# Nanobody mutations at the helical surface of an HPt domain

A single histidine, flanked in sequence by a leucine and a glutamate, marks the site examined here on an HPt domain-containing protein from Campylobacterota. Around it, helices and loops mix hydrophobic side chains with mostly acidic charged ones. The binder was a 121-residue nanobody. All structures and outcomes were computed, and none was tested by experiment.

Target sequence: MKKIIRETEAIAYEHLKAFGFPEEQITPLVDRAKKDLQANLTKLEILLHEDTISIDEINNVLHALKGLLFNLGNHALAEKLNEIRSHLESDVALKEISQILFDET

Starting nanobody: QVQLVESGGGLVQAGGSLRLSCTASGYTSSILRMAWYRQAPGKERELVAAILPGGSTKYADSVKGRFTISRDNTKNTVSLQMDSLKPEDTAVYYCNAQILRGRGGEVINFWGQGTQVTVSS

Structure prediction before any mutation:
Amino acid sequence: MKKIIRETEAIAYEHLKAFGFPEEQITPLVDRAKKDLQANLTKLEILLHEDTISIDEINNVLHALKGLLFNLGNHALAEKLNEIRSHLESDVALKEISQILFDET
Amino acid sequence: QVQLVESGGGLVQAGGSLRLSCTASGYTSSILRMAWYRQAPGKERELVAAILPGGSTKYADSVKGRFTISRDNTKNTVSLQMDSLKPEDTAVYYCNAQILRGRGGEVINFWGQGTQVTVSS
């Protein structure tokens, strides 16, 4: 399981609990959000493995990831992704994104 | 701008194992993807395995479950562990590094000189 999914799951439980959601509602919501995070990460993996890199498509996936992370309470990572998005055409931005998002340690 | 030095090729019996290694030097800070390709006589060069920073991998169907690509992010070294080798795996194996350059997702490929792998029956 990717580190970003594990860390965001922990944050999301506390975030929703503080909002007053009952326990039986939190678990299904977090489970759905984990699936959405994984689907977007899989799409990003496919895009980064293509012979031609589409900066526009990558930016769209990062926008979706940012929105999911923000709504789950992982504001620190959402803001970091948004900062990297401002420099997507730089030599190192995609390397940094790949290191952050695909880490399984 | 990027130099790739390969090692680990050779002659091995069918069913055997071999480990290829490749180290990148030069302008390595912007390397995105590292990969191994191979070319057998009379065939087109084909992707064998690729790896992104952070560890995302892609494999050719013909090597899935037998070959493992790995990357040392601190040394800019990519390795290919090749297990259960078959005569069909006989080829020159090439290390590849891709750097993203410029607007629009343009990439530049750097290649090693190649290392021969020969699998005897």
């Amino acid at each position: 399981m990717k580190k970003i999914i594990r860390e965001t799951e922990a944050i999301a439980y506390e975030h929703l609990k503080a909002f007053g959601f009952p326990e039986e509602q939190i678990t299904p919501l977090v489970d759905r959000a984990k699936k959405d995070l994984q689907a977007n990460l899989t799409k990003l993996e496919i895009l980064l493995h293509e012979d031609t890199i589409s900066i526009d498509e990558i930016n769209n996936v990062l926008h979706a990831l940012k929105g999911l992370l923000f709504n789950l309470g992982n504001h620190a990572l959402a803001e970091k992704l948004n900062e990297i998005r401002s420099h997507l055409e730089s030599d190192v931005a995609l390397k940094e994104i790949s290191q952050i998002l695909f880490d399984e340690t | 701008q990027v130099q790739l030095v390969e090692s680990g090729g050779g002659l091995v019996q069918a069913g055997g194992s071999l480990r290829l290694s490749c180290t990148a030097s030069g302008y390595t800070s912007s390397i995105l993807r590292m990969a191994w390709y191979r070319q057998a006589p009379g065939k087109e060069r084909e992707l064998v395995a690729a790896i992104l920073p952070g560890g995302s991998t892609k494999y050719a169907d013909s090597v899935k479950g037998r070959f493992t690509i790995s990357r040392d992010n601190t040394k800019n070294t990519v390795s290919l562990q090749m297990d259960s080798l078959k005569p069909e795996d006989t080829a020159v194996y090439y290390c590849n590094a891709q750097i993203l350059r410029g607007r629009g997702g343009e990439v530049i490929n750097f290649w090693g000189q190649g290392t021969q792998v020969t699998v005897s029956s």

Numbering runs sequentially along each chain and follows no antibody scheme. Each trial mutated the nanobody and was compared with the parent sequence, the best design up to that point. Mutations were carried forward only where stated.

## Trial 1

Tyr27 to Arg, Leu32 to Gly and Val107 to Arg lowered predicted affinity. In the parent, CDR1 residue Tyr27 hydrogen-bonded to target Asp91, while Leu32 and CDR3 residue Val107 rested against target Leu94 and Ile53, respectively. The variant could not be placed reliably. Losing two hydrophobic contacts may have contributed, but the mutations were not tested separately.

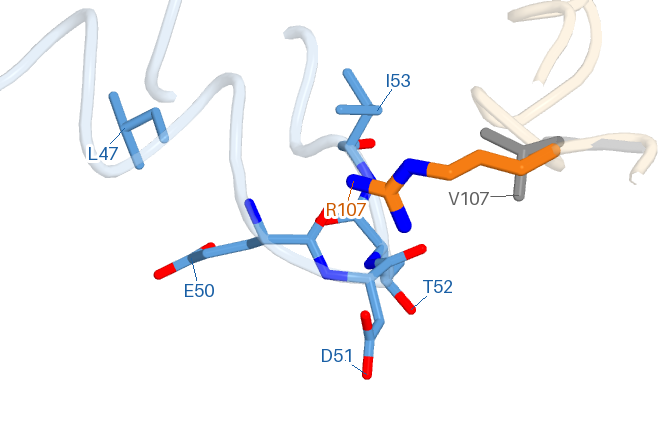
Val107 to Arg, overlaid on the parent pose near target Glu50, Asp51 and Ile53, with the old side chain gray, the new one orange and target residues blue. In every panel, a dashed line is a polar contact in that particular model; only those that persist from model to model count as bonds in the text.

## Trial 2

With Gln98 to Arg and Glu106 to Val, both in CDR3, the modelled interface improved. Gln98 had made no lasting contact, whereas Arg98 formed a salt bridge with target Asp51 and hydrogen bonds to the backbone of target His49 and Glu50. Position 106 made no stable contact before or after, so arginine was the likelier contributor, although removing an acid near an acidic surface might also have helped. Target Asp91 gained a hydrogen bond from the Gly102 backbone while losing its bond to Tyr27 and its packing with Ser30. This variant became the parent sequence.

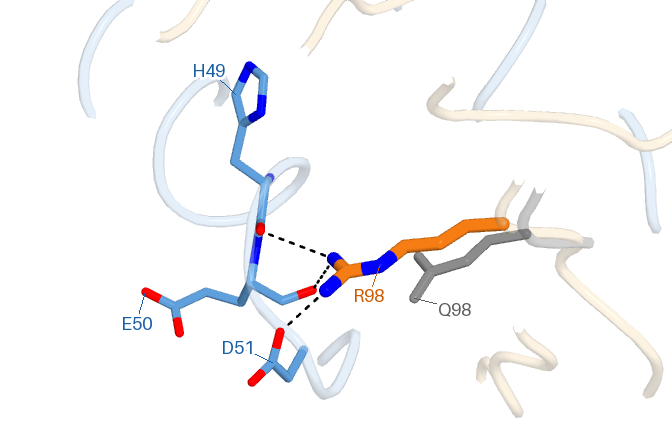
Gln98 to Arg beside target His49, Glu50 and Asp51.

## Trial 3

Predicted binding was much weaker after Leu52 to Phe and Gly54 to Arg in CDR2. Leu52 had nestled against target Leu48, His49 and Phe102, and Gly54 had skimmed target Ser98, Gln99, Phe102 and Asp103. No dependable binding mode emerged, perhaps because either larger side chain crowded this region.

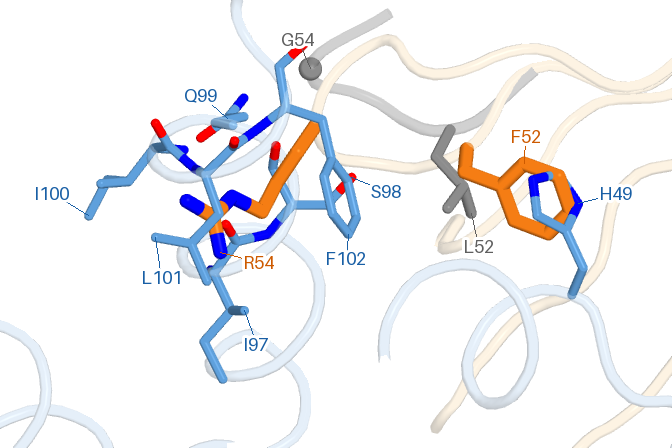
Leu52 to Phe and Gly54 to Arg, overlaid on the parent pose near target His49, Ser98, Gln99 and Phe102.

## Trial 4

Leu32 to Val with Arg98 to Tyr made the modelled interface deteriorate sharply. The variant's position on the target was uncertain. Tyrosine could not replace the salt bridge to target Asp51, and the shorter valine may have fallen short of target Leu94.

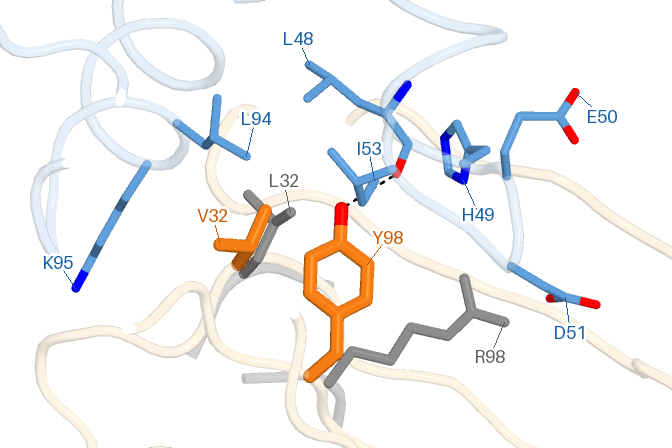
Arg98 to Tyr and Leu32 to Val with target His49, Glu50, Asp51 and Leu94.

## Trial 5

Leu32 to Pro, Gly54 to Asp and Leu100 to Asp gave far lower predicted affinity. Both leucines had contacted target Leu94, and Leu100, in CDR3, also met target Ile53. No trustworthy complex was obtained. Added negative charge would plausibly suit neither this hydrophobic patch nor its acidic surroundings, and proline could have distorted CDR1.

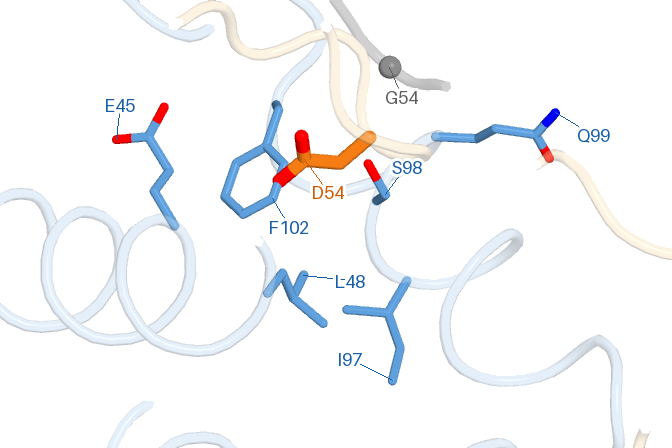
Gly54 to Asp, overlaid on the parent pose near target Glu45, Ser98, Gln99 and Phe102.

## Trial 6

For Ile31 to Tyr and Val107 to Asn, predicted binding was considerably weaker. Ile31, in CDR1, had only grazed target Lys95, while Val107 lay against target Ile53. The variant found no convincing orientation. Asparagine offered a poorer hydrophobic partner, though the bulkier tyrosine could equally have been responsible.

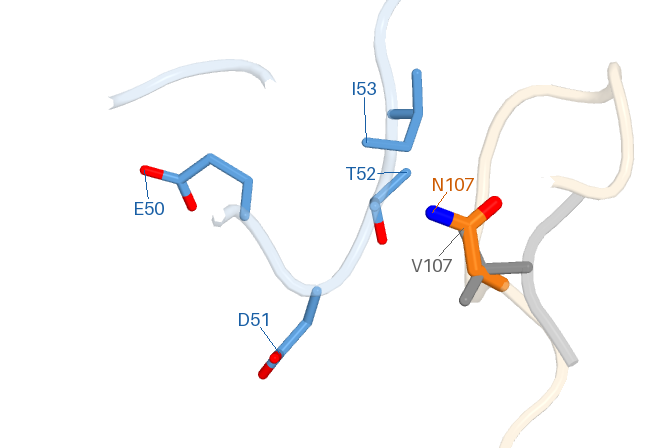
Val107 to Asn, overlaid on the parent pose near target Asp51, Thr52 and Ile53.

## Trial 7

Tyr27 to Phe and Ser30 to Phe caused a large drop in predicted affinity. Both CDR1 residues had been in only marginal contact with target Asp91, so lost contacts did not explain the failure to model a reliable complex. Both mutations did remove a hydroxyl near that carboxylate.

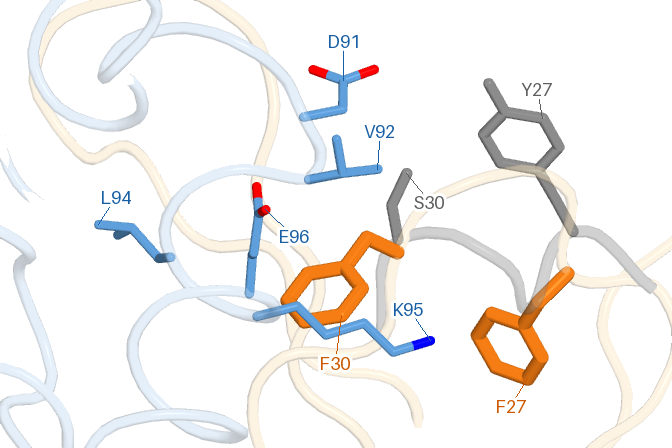
Ser30 to Phe and Tyr27 to Phe, overlaid on the parent pose near target Asp91, Val92 and Lys95.

## Trial 8

The modelled interface deteriorated greatly with Leu32 to Thr and Ser56 to Ile. In CDR2, Ser56 had hydrogen-bonded to target Glu45 and fitted against target Phe102. The variant's placement was unresolved. Isoleucine put nonpolar bulk beside an acid, while threonine offered target Leu94 less hydrophobic surface, and either could have mattered.

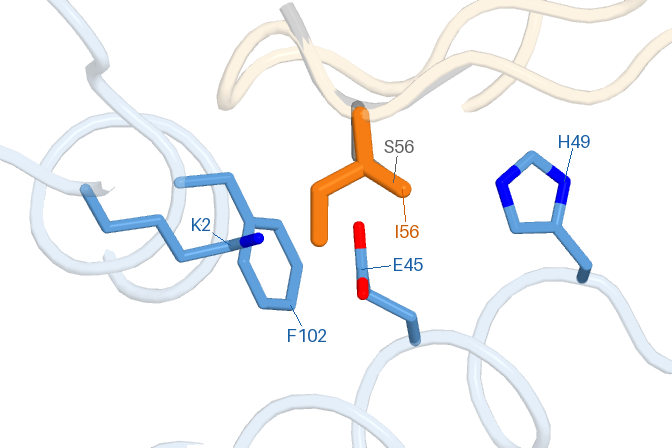
Ser56 to Ile, overlaid on the parent pose near target Glu45, His49 and Phe102.

## Trial 9

Ser30 to Thr combined with Leu32 to Arg left predicted binding far weaker. No credible arrangement of the two chains was found. Ser30 had merely brushed target Asp91, so the more likely liability was arginine's charge, placed against target Leu94 and near target Lys95.

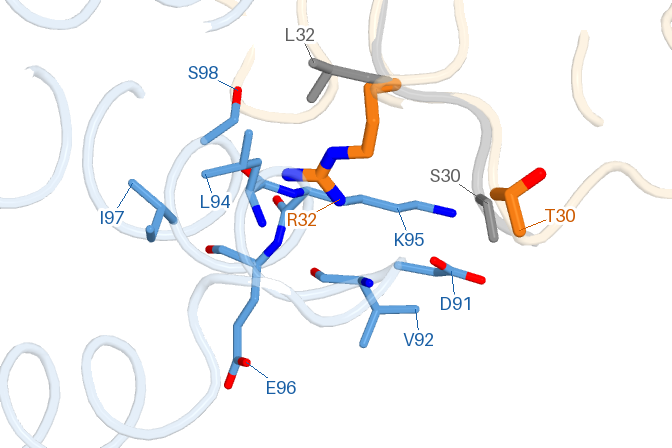
Leu32 to Arg and Ser30 to Thr, overlaid on the parent pose near target Asp91, Leu94 and Lys95.

## Trial 10

After Leu52 to Tyr, Gly104 to Ser and Gly105 to Leu, predicted affinity was much lower. The two CDR3 glycines had lightly touched target Ile53 and Ile55. As in trial 3, a variant with a ring at position 52 could not be docked with confidence, suggesting limited room beside target Leu48 and His49. Replacing the glycines may also have restricted the loop.

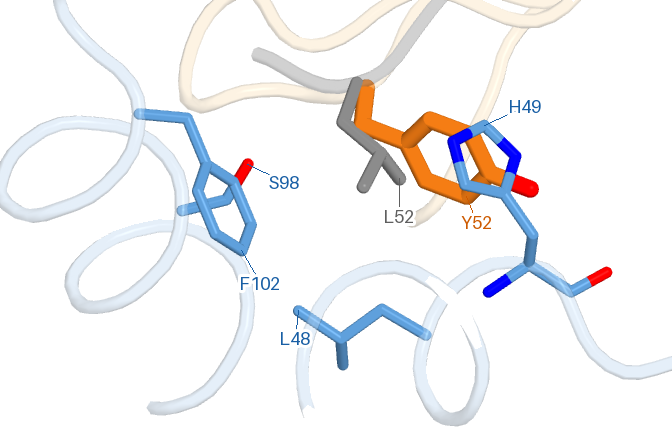
Leu52 to Tyr, overlaid on the parent pose near target Leu48, His49 and Phe102.

## Trial 11

Leu32 to Phe and Ser56 to Gly strengthened predicted binding. Leucine had reached only target Leu94, but the phenyl ring also engaged target Leu48, Ile53 and Lys95, apparently filling the hydrophobic patch more completely. Gly56 gave up serine's contacts with target Glu45 and Phe102 and formed a backbone hydrogen bond to target His49.

Elsewhere, Arg33 hydrogen-bonded to target His49 and the Thr57 backbone to target Glu45. Leu100 gained contact with target Asp91, while Arg103 left target Glu89. Both mutations passed into the new parent sequence.

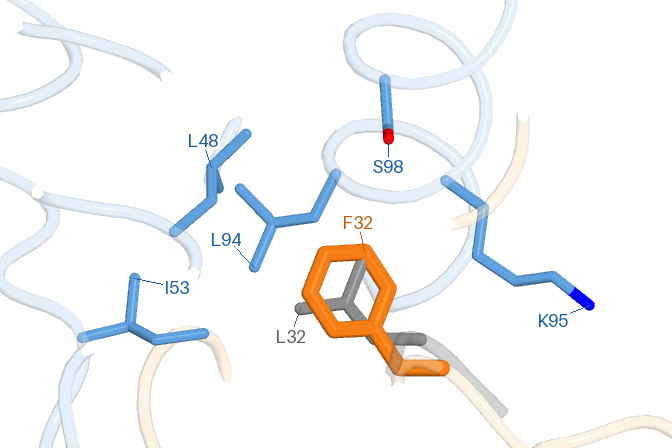
Leu32 to Phe among target Leu48, Ile53, Leu94 and Lys95.

## Trial 12

Predicted affinity was lower with Ser29 to Asn and Ser30 to Asn. Position 29 kept its backbone hydrogen bond to target Lys95, and position 30, previously without a stable contact, just reached target Asp91 and Val92. Leu100 lost its contact with target Asp91, but these small changes did not clearly account for the decline.

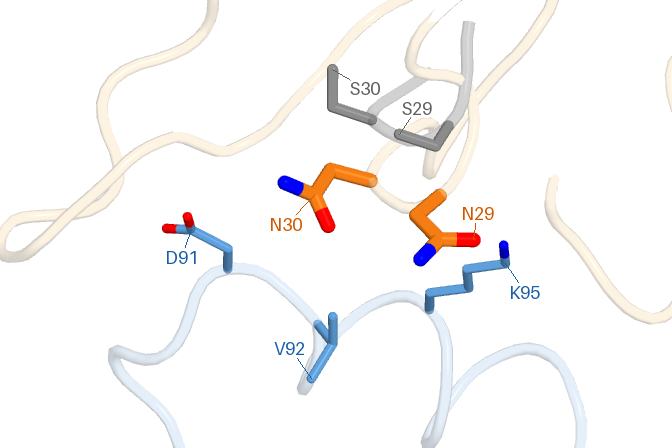
Ser29 to Asn and Ser30 to Asn near target Asp91, Val92 and Lys95.

## Trial 13

Lys58 to Arg and Arg101 to Thr left the modelled interface about as good as before. In CDR2, Arg58 leaned on target His49 as lysine had, consistent with their similar length and charge. In CDR3, Thr101 dropped a faint contact with target Asp91. Phe32 additionally met target Ser98. The parent sequence was retained.

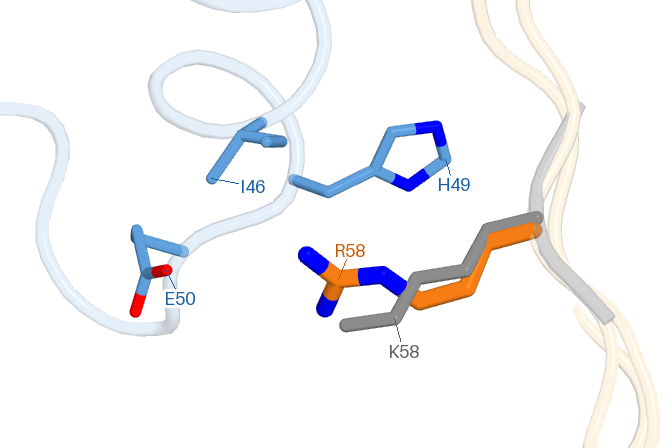
Lys58 to Arg near target Ile46, His49 and Glu50.

## Trial 14

Gly56 to Ser, together with Lys58 to Arg and Arg101 to Thr, raised predicted affinity. The restored serine hydrogen-bonded to target Glu45 and His49 and sat against target Phe102. Arg58 stayed on target His49, and Thr101 lightly touched target Asp91. Ser30 gained a hydrogen bond to target Asp91, while Arg33 lost its bonds to target His49 and Leu52 its contact with target Phe102.

Only Ser56 distinguished this variant from trial 13, which isolated its benefit in this background and suggested that Phe32 had driven the gain in trial 11. All three mutations entered the parent sequence.

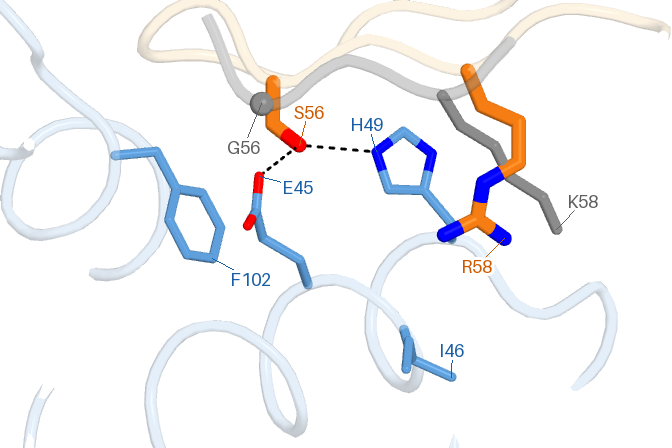
Gly56 to Ser and Lys58 to Arg with target Glu45, His49 and Phe102.

## Trial 15

With Arg98 to Lys, Leu100 to Ser and Gly102 to Asn in CDR3, the modelled interface deteriorated severely. Lys98 kept the positive charge but lost both the salt bridge to target Asp51 and the hydrogen bond to the target Glu50 backbone, suggesting that arginine's reach and geometry mattered.

Ser100 still met target Leu94 and bonded to the backbone of target Asp91, a residue that Asn102 also contacted. However, Ser30 lost its hydrogen bond to that aspartate, and Pro53 lost its contact with target Lys95 and its backbone bond to target Ser98. The loss could not be assigned to one mutation.

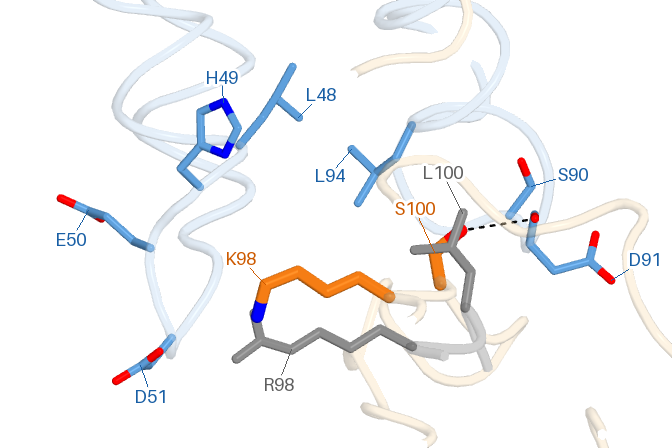
Leu100 to Ser and Arg98 to Lys near target Glu50, Asp51, Asp91 and Leu94.

## Trial 16

Gly54 to Val, Gly102 to Leu and Gly104 to Asn weakened predicted binding drastically. Gly54 had skirted target Ser98, Gln99, Phe102 and Asp103, and the CDR3 glycines had both grazed target Glu89. The variant had no well-defined placement. These loops may have needed glycine's small size or backbone freedom.

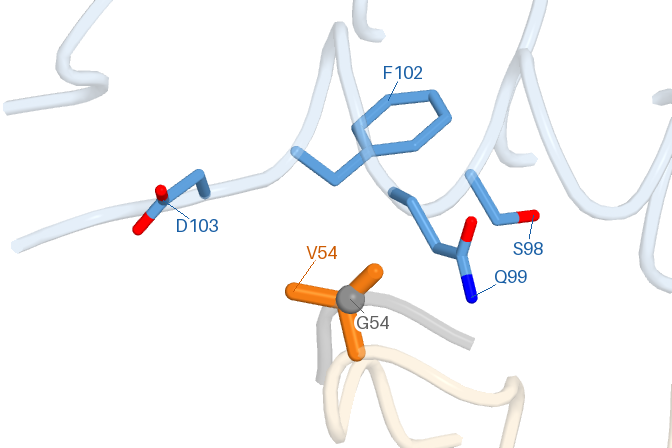
Gly54 to Val beside target Ser98, Gln99, Phe102 and Asp103.

## What the predictions favored at this site

The best design came from trial 14 and differed from the start by Leu32 to Phe, Lys58 to Arg, Gln98 to Arg, Arg101 to Thr and Glu106 to Val. Its predicted affinity was far higher than that of the starting nanobody, although confidence in the modelled interface was moderate.

Final nanobody: QVQLVESGGGLVQAGGSLRLSCTASGYTSSIFRMAWYRQAPGKERELVAAILPGGSTRYADSVKGRFTISRDNTKNTVSLQMDSLKPEDTAVYYCNARILTGRGGVVINFWGQGTQVTVSS

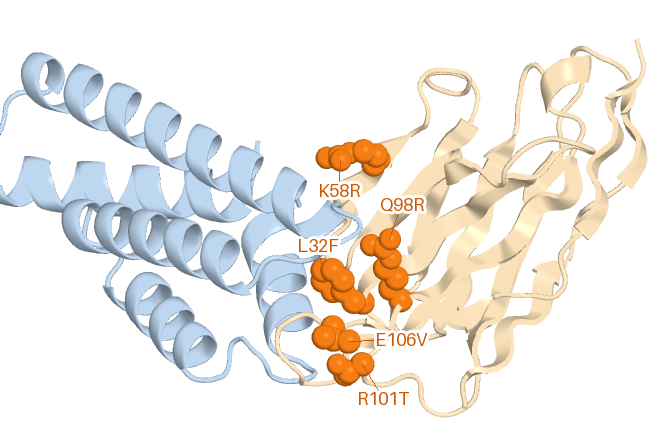
The final complex, with the target pale blue, the binder pale orange and side chains that differ from the start shown as orange spheres.

The predictions favored an aromatic ring at binder position 32 to cover target Leu48, Ile53, Leu94 and Lys95, with Leu100 alongside. At the acidic edges, they favored arginine at 98 for target Asp51 and the Glu50 backbone, and serine at 56 for target Glu45 and His49. Binder Leu52 and a long basic residue at 58 flanked that histidine. Binder Pro53 lay along target Lys95, Ser98 and Gln99, while the Ser29 backbone and Ser30 hydrogen-bonded to target Lys95 and Asp91, respectively.

The changes to avoid were less certain, since each was tested alongside others. The predictions disfavored variants with smaller or charged residues at binder position 32, rings at 52, larger residues at 30, tyrosine or lysine at 98, or polar residues at 100 or 107, and those that replaced the loop glycines at 54, 102, 104 or 105.